# Editing a nanobody against a Lacticaseibacillus DUF2187 protein

The target was a DUF2187 domain-containing protein from Lacticaseibacillus.

Target sequence: MAKITVQPGDVLTAKVHEDMKKQFKGKVMKNYEHAAMLEITEFDAATDGPNIPELNGRIVVSLKNVRAVNGKRVAKGDEVVPVPTEEPETPMRKRA

Starting nanobody, numbered sequentially along the chain: QVQLQESGGGLVQAGGSLRLSCAASGRTSDILLAGWFRQAPGKEREFVAAILLSYNFTYDADSVKGRFAISRDNAKNTVYLQMNSLKPEDTAVYYCAAIVSKRVKIRTLDYDYWGQGTQVTVSS

Backbone model:
Amino acid sequence: MAKITVQPGDVLTAKVHEDMKKQFKGKVMKNYEHAAMLEITEFDAATDGPNIPELNGRIVVSLKNVRAVNGKRVAKGDEVVPVPTEEPETPMRKRA
Amino acid sequence: QVQLQESGGGLVQAGGSLRLSCAASGRTSDILLAGWFRQAPGKEREFVAAILLSYNFTYDADSVKGRFAISRDNAKNTVYLQMNSLKPEDTAVYYCAAIVSKRVKIRTLDYDYWGQGTQVTVSS
């Protein structure tokens, strides 16, 4: 079981239950704890073209619905997680 | 099957405006997405803007957001790029491109048809 990180600028391949009928790709605009907001950048025009203006070209997807990150497949059992946003830990920092 | 011809390029002072046109001919009803790209000397061709023709839905590159606007004329098979607040770094050859494939890829160079390009030069 591996953890695969995502960050803004990454291109995700996703399949969702609603809003988009077919698998699509989107560029990460913003991470959330368990989801990412994507600009939809690759899609089936005949099936999902009408959905683009309805969604304003953007979709929030659960990270559980991500099938690939930058073309690298997410294997069964892998976990997709956001890149940690934590500042580098300061050693020997004293409590106030 | 599709031919694209750009026009409207030229020399303009920084802060000025230009409007580029892309006239499409041939099987124009097959076009799903039209876009503009640009290439400055010594640089790779880069995405500028695109429009989903059936929905008038647009995409812009961050570097031109708020300054450039892509649009279309439904009656003339023509797509436009309105360029405002031009900067010297906008100097490039501008290319019109079109996707006729059923799978649309917005921000990559995987467009099916390309025009010959029109030069835009922005002087300081």

All structures and binding effects described here were computed, and none was measured.

## Step 1: Val104His

Val104His, in the nanobody's CDR3, sharply decreased predicted affinity relative to the starting design, which remained the reference. Valine had rested against target Phe43 while their backbones shared a hydrogen bond. The variant could not be placed reliably on the target, so a poor fit of the polar imidazole beside Phe43 was only an inference.

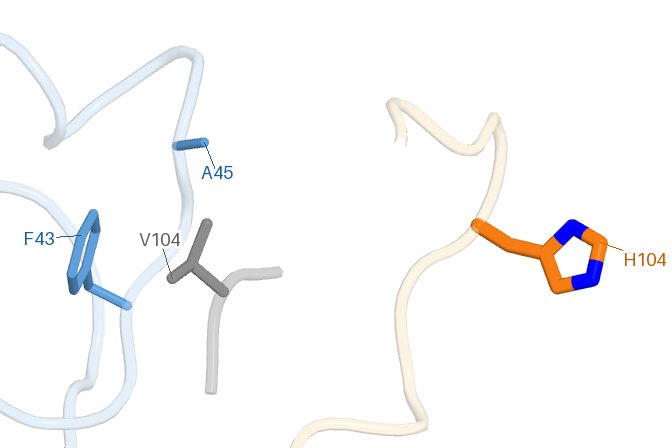
Val104His overlaid on the earlier pose near target Phe43 and Ala45, with the old side chain gray, the new one orange and target residues blue. Dashes in these pictures mark polar contacts in a single prediction; a bond that most other predictions lack is treated as absent in the text.

## Step 2: Phe57Ile

Phe57Ile, in CDR2, was predicted to impair binding severely and was dropped. The phenyl ring had spanned target Ile52 and Pro53 in a helix and Asn56 and Gly57 in the following loop. Isoleucine kept only the helix contacts, suggesting that this site needed reach and breadth as well as hydrophobicity.

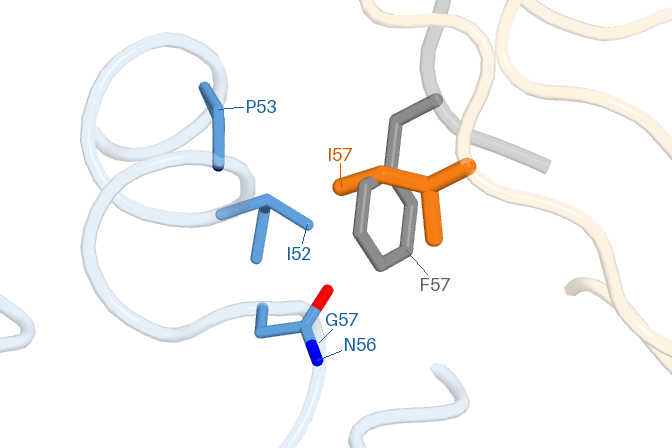
Phe57Ile beside target Ile52, Pro53, Asn56 and Gly57.

## Step 3: Leu32Pro

With Leu32Pro in CDR1, predicted affinity increased, and the variant became the reference. Both leucine and proline only grazed target Ala45. Elsewhere, binder Ile106 gained contact with target Phe43, while binder Tyr59 lost contact with target Glu39. Proline restricts the backbone and may have favored a useful loop shape, but its own contacts did not explain the gain.

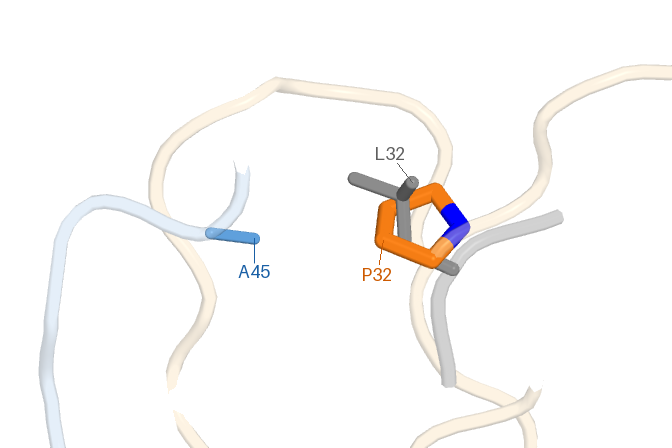
Leu32Pro near target Ala45.

## Step 4: Ile106His

The CDR3 edit Ile106His was predicted to be highly damaging and was rejected. Isoleucine had lain against Thr41 and Phe43 on a target strand, with a main-chain hydrogen bond to Thr41. No dependable complex emerged with histidine. A β-branched aliphatic residue favors an extended backbone and may have suited this strand pairing better.

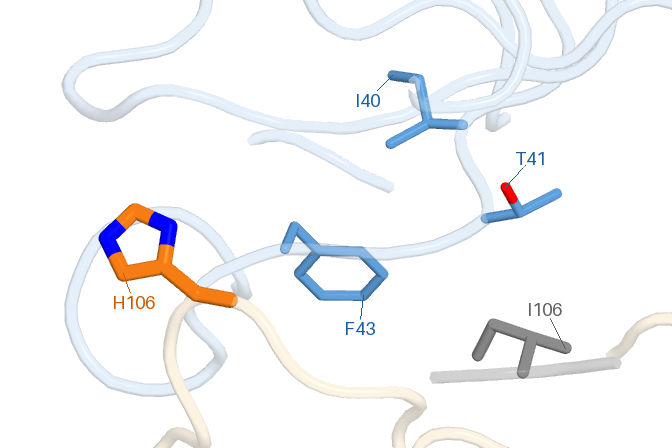
Ile106His overlaid on the earlier pose, with target Ile40, Thr41 and Phe43.

## Step 5: Val104Ile

Val104Ile was predicted to be tolerated, with essentially no change in binding, so the reference kept valine. Isoleucine preserved the backbone hydrogen bond to target Phe43 and the packing that valine now made with Phe43 and Ala45. Binder Tyr59 also regained contact with target Glu39. The site apparently had room for a slightly larger aliphatic group.

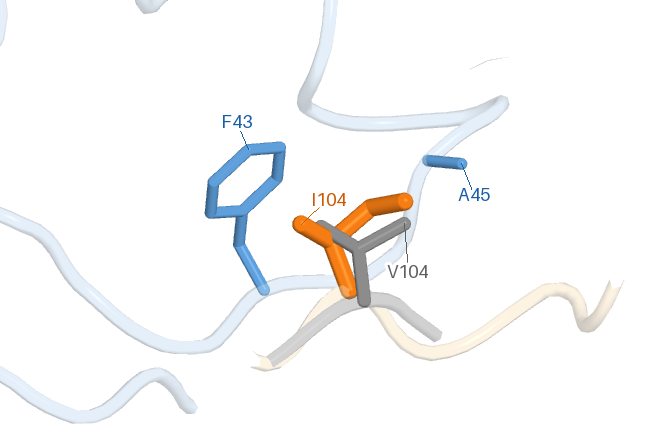
Val104Ile against target Phe43 and Ala45.

## Step 6: Phe57His + Arg103Asn

Predicted affinity decreased steeply with Phe57His + Arg103Asn, and neither edit was kept. Histidine still met target Ile52 and Asn56 but lost Pro53 and Gly57. In CDR3, Arg103 had hydrogen-bonded to the backbone of target Gln23 and leaned on Phe43, whereas the shorter asparagine merely brushed Glu42, Phe43 and Asp44. Either loss could have been responsible.

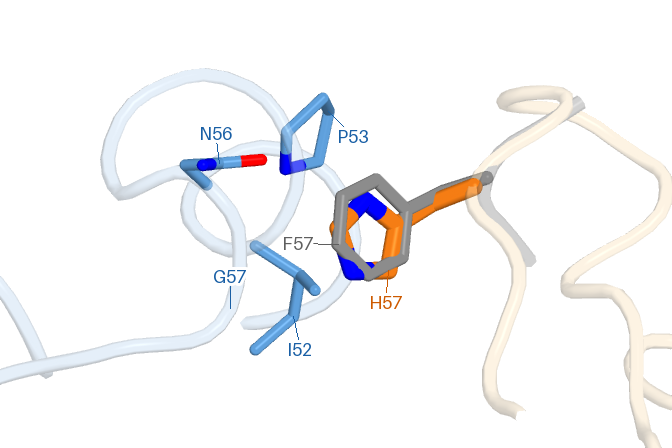
Phe57His with target Ile52, Pro53, Asn56 and Gly57.

## Step 7: Arg103Gly + Val104Lys + Lys105Ser

Together, Arg103Gly + Val104Lys + Lys105Ser were predicted to impair binding greatly and were discarded. Glycine traded arginine's contacts for a backbone hydrogen bond to target Asp44, Lys104 made only glancing contact, and Ser105 hydrogen-bonded to target Glu42. The nanobody shifted, forming some new contacts but breaking the backbone bonds from its residues 102, 104 and 106 to target Ala45, Phe43 and Thr41. That lost pairing probably mattered, though no single edit could be blamed.

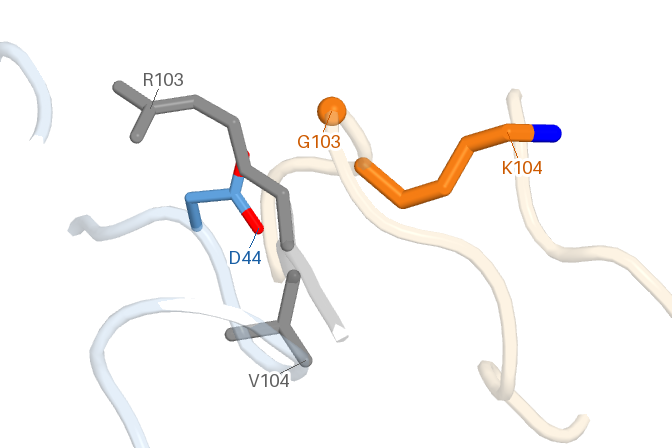
Arg103Gly and Val104Lys near target Asp44, with the old binder overlaid on the new pose.

## Step 8: Tyr55Phe + Tyr59Gln + Ile106Thr

Tyr55Phe + Tyr59Gln + Ile106Thr caused a large decrease in predicted affinity, leaving the reference unchanged. In CDR2, Tyr55 had covered target Gly49, Pro50 and Pro53, and binder Tyr59 had hydrogen-bonded to the backbone of target Ile40. The edits removed a hydroxyl at 55, a ring at 59 and hydrophobic surface at 106. Their effects could not be separated, and the binding mode was uncertain.

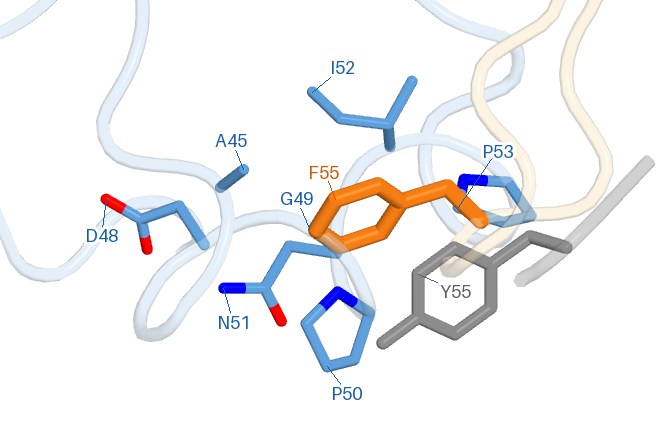
Tyr55Phe overlaid on the earlier pose near target Gly49, Pro50, Ile52 and Pro53.

## Step 9: Tyr55Ile

On its own, Tyr55Ile was predicted to be very damaging, so tyrosine stayed. Isoleucine touched target Pro53 but no longer reached Gly49 or Pro50. Aromatic faces sit well against proline rings and the exposed backbone of glycine, which may explain why a compact branched side chain served poorly on this helix.

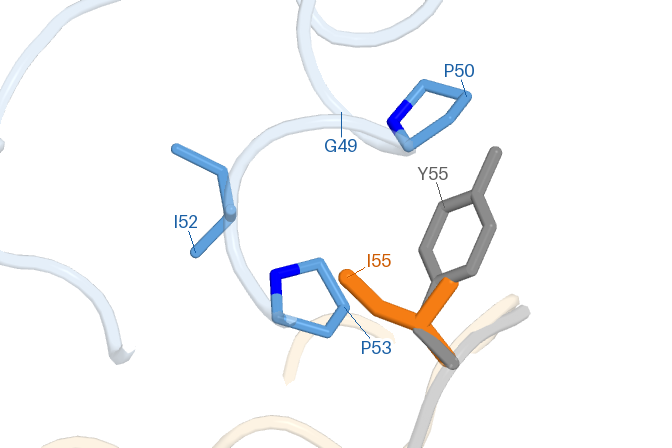
Tyr55Ile beside target Gly49, Pro50, Ile52 and Pro53.

## Step 10: Arg103Val + Ile106Lys

The pair Arg103Val + Ile106Lys strongly decreased predicted affinity and was set aside. Modelling gave no trustworthy arrangement of the partners. Valine's side chain could not replace arginine's hydrogen bond to target Gln23, and lysine introduced a charge where isoleucine had met target Thr41 and Phe43. Both were plausible costs.

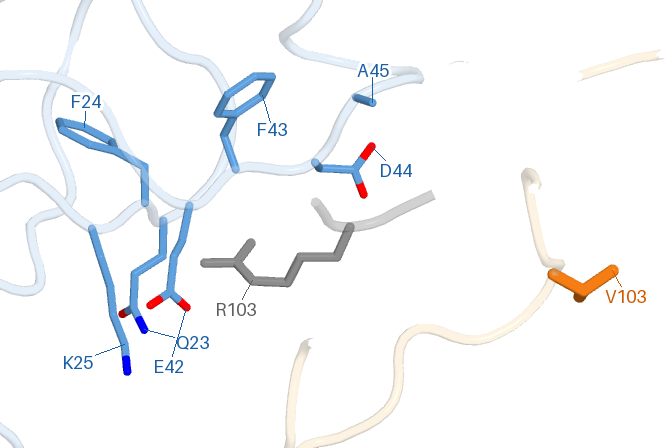
Arg103Val overlaid on the earlier pose near target Gln23, Glu42 and Phe43.

## Step 11: Lys105Ser + Asp110Asn

Lys105Ser + Asp110Asn, both in CDR3, were predicted to improve binding and entered the reference. Lysine had lain against target Glu42 without forming a salt bridge; serine kept the contact and added a hydrogen bond. Binder Tyr59 also regained target Glu39. Residue 110 made no lasting target contact in either form. The short hydroxyl side chain offered a plausible explanation, but removing the charge at 110 might also have contributed.

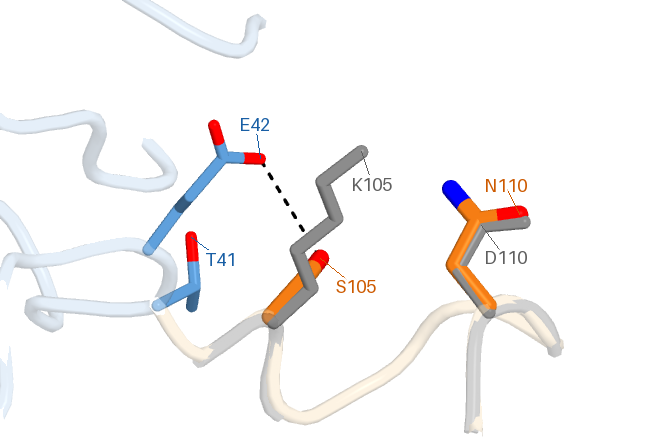
Lys105Ser and Asp110Asn, with target Thr41 and Glu42.

## Step 12: Pro32Trp + Tyr55Thr + Phe57Thr

Binding was predicted to be severely impaired by Pro32Trp + Tyr55Thr + Phe57Thr, and none was retained. Small threonines replaced the rings that had covered the target helix and adjoining loop, while bulky tryptophan replaced the CDR1 proline. The variant's position on the target was unresolved, but the result was consistent with steps 2 and 9.

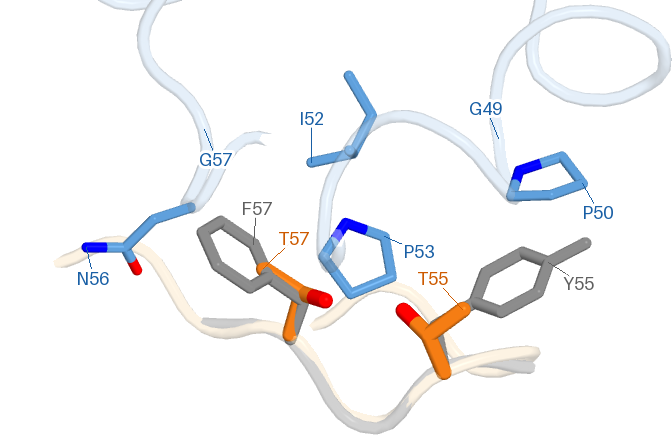
Phe57Thr and Tyr55Thr overlaid on the earlier pose near target Pro50, Ile52, Pro53 and Asn56.

## Step 13: Phe57Leu + Arg103Tyr + Arg107Gly

Phe57Leu + Arg103Tyr + Arg107Gly greatly decreased predicted affinity and were not adopted. In the reference, binder Arg103 and Arg107 formed salt bridges with target Glu42 and Glu39, respectively. The edits removed those positive charges along with the ring at 57. Lost charge pairing may have contributed, although no reliable complex was available to show it.

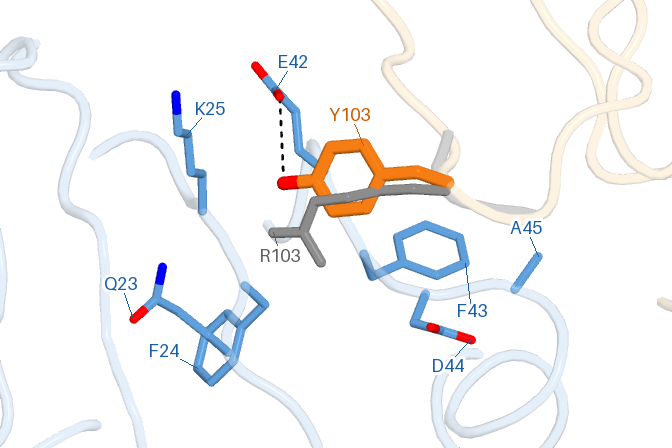
Arg103Tyr near target Gln23, Glu42 and Phe43.

## Step 14: Tyr59Arg

Tyr59Arg was predicted to impair binding, and the reference stood. Tyrosine had contacted target Glu39 and hydrogen-bonded to the Ile40 backbone. Arginine bonded to the backbone of target Asn56 instead and approached target Arg58, where like charges probably repelled. Binder Ile106 also lost its packing against target Thr41, while binder Pro32 settled against target Ala45.

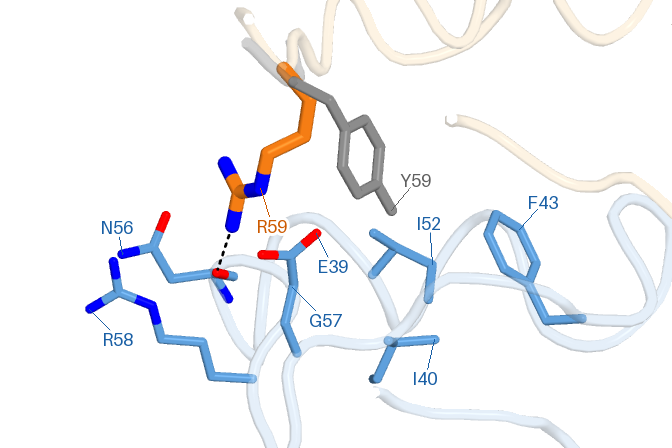
Tyr59Arg among target Glu39, Ile40, Asn56 and Arg58.

## Step 15: Phe57Met + Ser105Lys

The combination Phe57Met + Ser105Lys was predicted to be highly damaging and was rejected. Methionine reached target Ile52, Asn56 and Gly57 but missed Pro53, and restoring lysine removed the hydrogen bond to target Glu42. Binder Tyr59 also lost its bond to target Ile40, and binder Val104 and Ile106 lost packing with target Ala45 and Phe43, respectively. The pair thus appeared to loosen both CDR2 and CDR3.

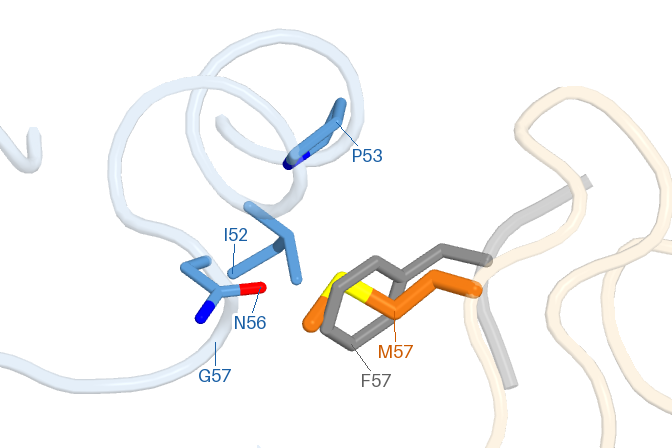
Phe57Met beside target Ile52, Pro53, Asn56 and Gly57.

## Step 16: Pro32Leu

Predicted affinity decreased with the reversion Pro32Leu, so proline was kept. As in step 3, either residue only skimmed target Ala45. The preference for proline therefore held in both directions and in different sequence backgrounds, although direct contacts still did not account for it.

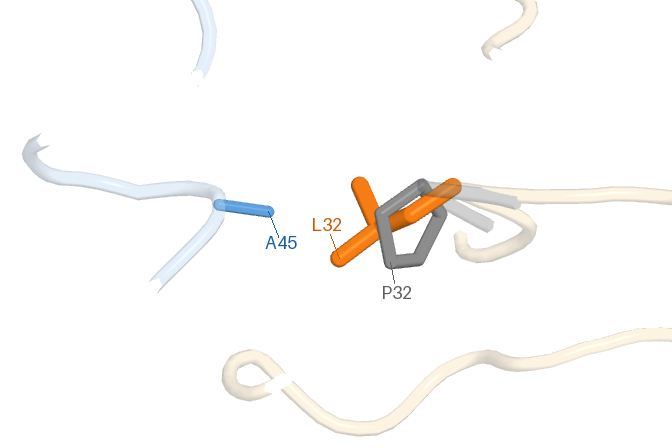
Pro32Leu near target Ala45.

## Step 17: Leu33Ala + Ser54Asn + Val104Ile

Leu33Ala + Ser54Asn + Val104Ile were predicted to be advantageous, and all three joined the reference. Positions 33 in CDR1 and 54 in CDR2 had no persistent target contact before or after, and Ile104 reproduced valine's contacts. Binder Arg107 gained packing with target Thr41 but neared the positive target Lys27, while binder Ile106 lost target Phe43. These mixed changes gave no clear explanation. Since Val104Ile alone had been neutral in step 5, the gain may have depended on the other edits or on the combination.

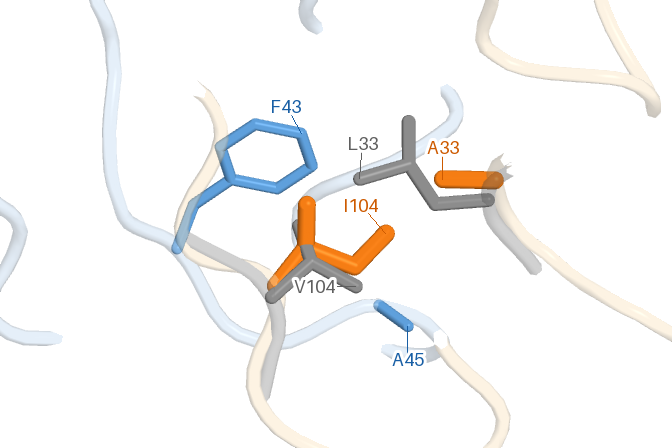
Val104Ile and Leu33Ala, with target Phe43 and Ala45.

## Step 18: Tyr59Ala

Tyr59Ala produced a large decrease in predicted affinity and was discarded. No convincing bound structure was obtained. A methyl group could not supply tyrosine's hydrogen bond to the target Ile40 backbone and was unlikely to reach Glu39. Together with step 14, this suggested a need for a long, uncharged side chain able to hydrogen-bond.

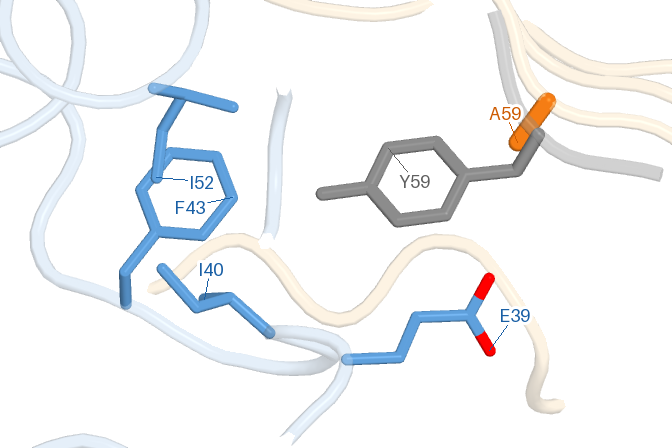
Tyr59Ala overlaid on the earlier pose, with target Glu39, Ile40, Phe43 and Ile52.

## The resulting design

The best design was the reference from step 17, carrying Leu32Pro + Leu33Ala + Ser54Asn + Val104Ile + Lys105Ser + Asp110Asn. It was predicted to bind far better than the starting nanobody, and its interface was modelled with confidence.

Final sequence: QVQLQESGGGLVQAGGSLRLSCAASGRTSDIPAAGWFRQAPGKEREFVAAILLNYNFTYDADSVKGRFAISRDNAKNTVYLQMNSLKPEDTAVYYCAAIVSKRISIRTLNYDYWGQGTQVTVSS

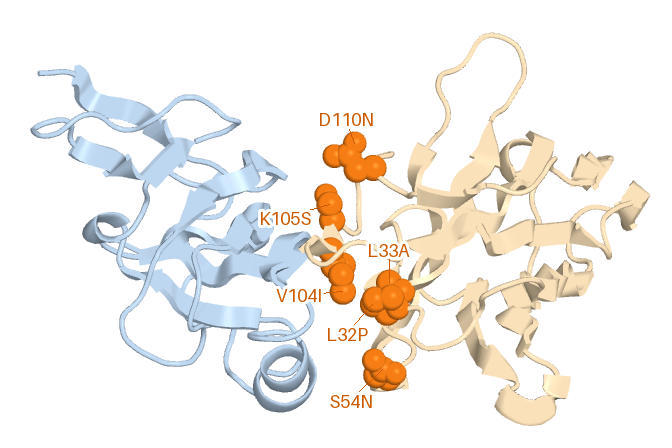
The whole final complex, with the target pale blue, the binder pale orange and side chains that differ from the start as orange spheres.

## What this target wants from a binder

The predictions favored a CDR3 running along the target strand, with the backbones of binder residues 102, 104 and 106 bonded to target Ala45, Phe43 and Thr41. Valine or isoleucine suited position 104, and isoleucine suited 106. Binder Arg103 and Arg107 paired with target Glu42 and Glu39, and binder Ser105 also bonded to Glu42, although these positions were only edited in combinations.

In CDR2, the predictions favored aromatic side chains: Tyr55 over the target's glycine- and proline-bearing helix, Phe57 spanning that helix and the next loop, and Tyr59 reaching the backbone of target Ile40. Binder Leu52 contacted target Phe43 and Ile52 but was never varied. In CDR1, proline was preferred to leucine at 32, probably for an indirect reason.

The changes to avoid, by these predictions, were histidine at 104 or 106, isoleucine in place of the rings at 55 or 57, arginine or alanine at 59, and combinations that pulled the CDR3 backbone away from the target strand.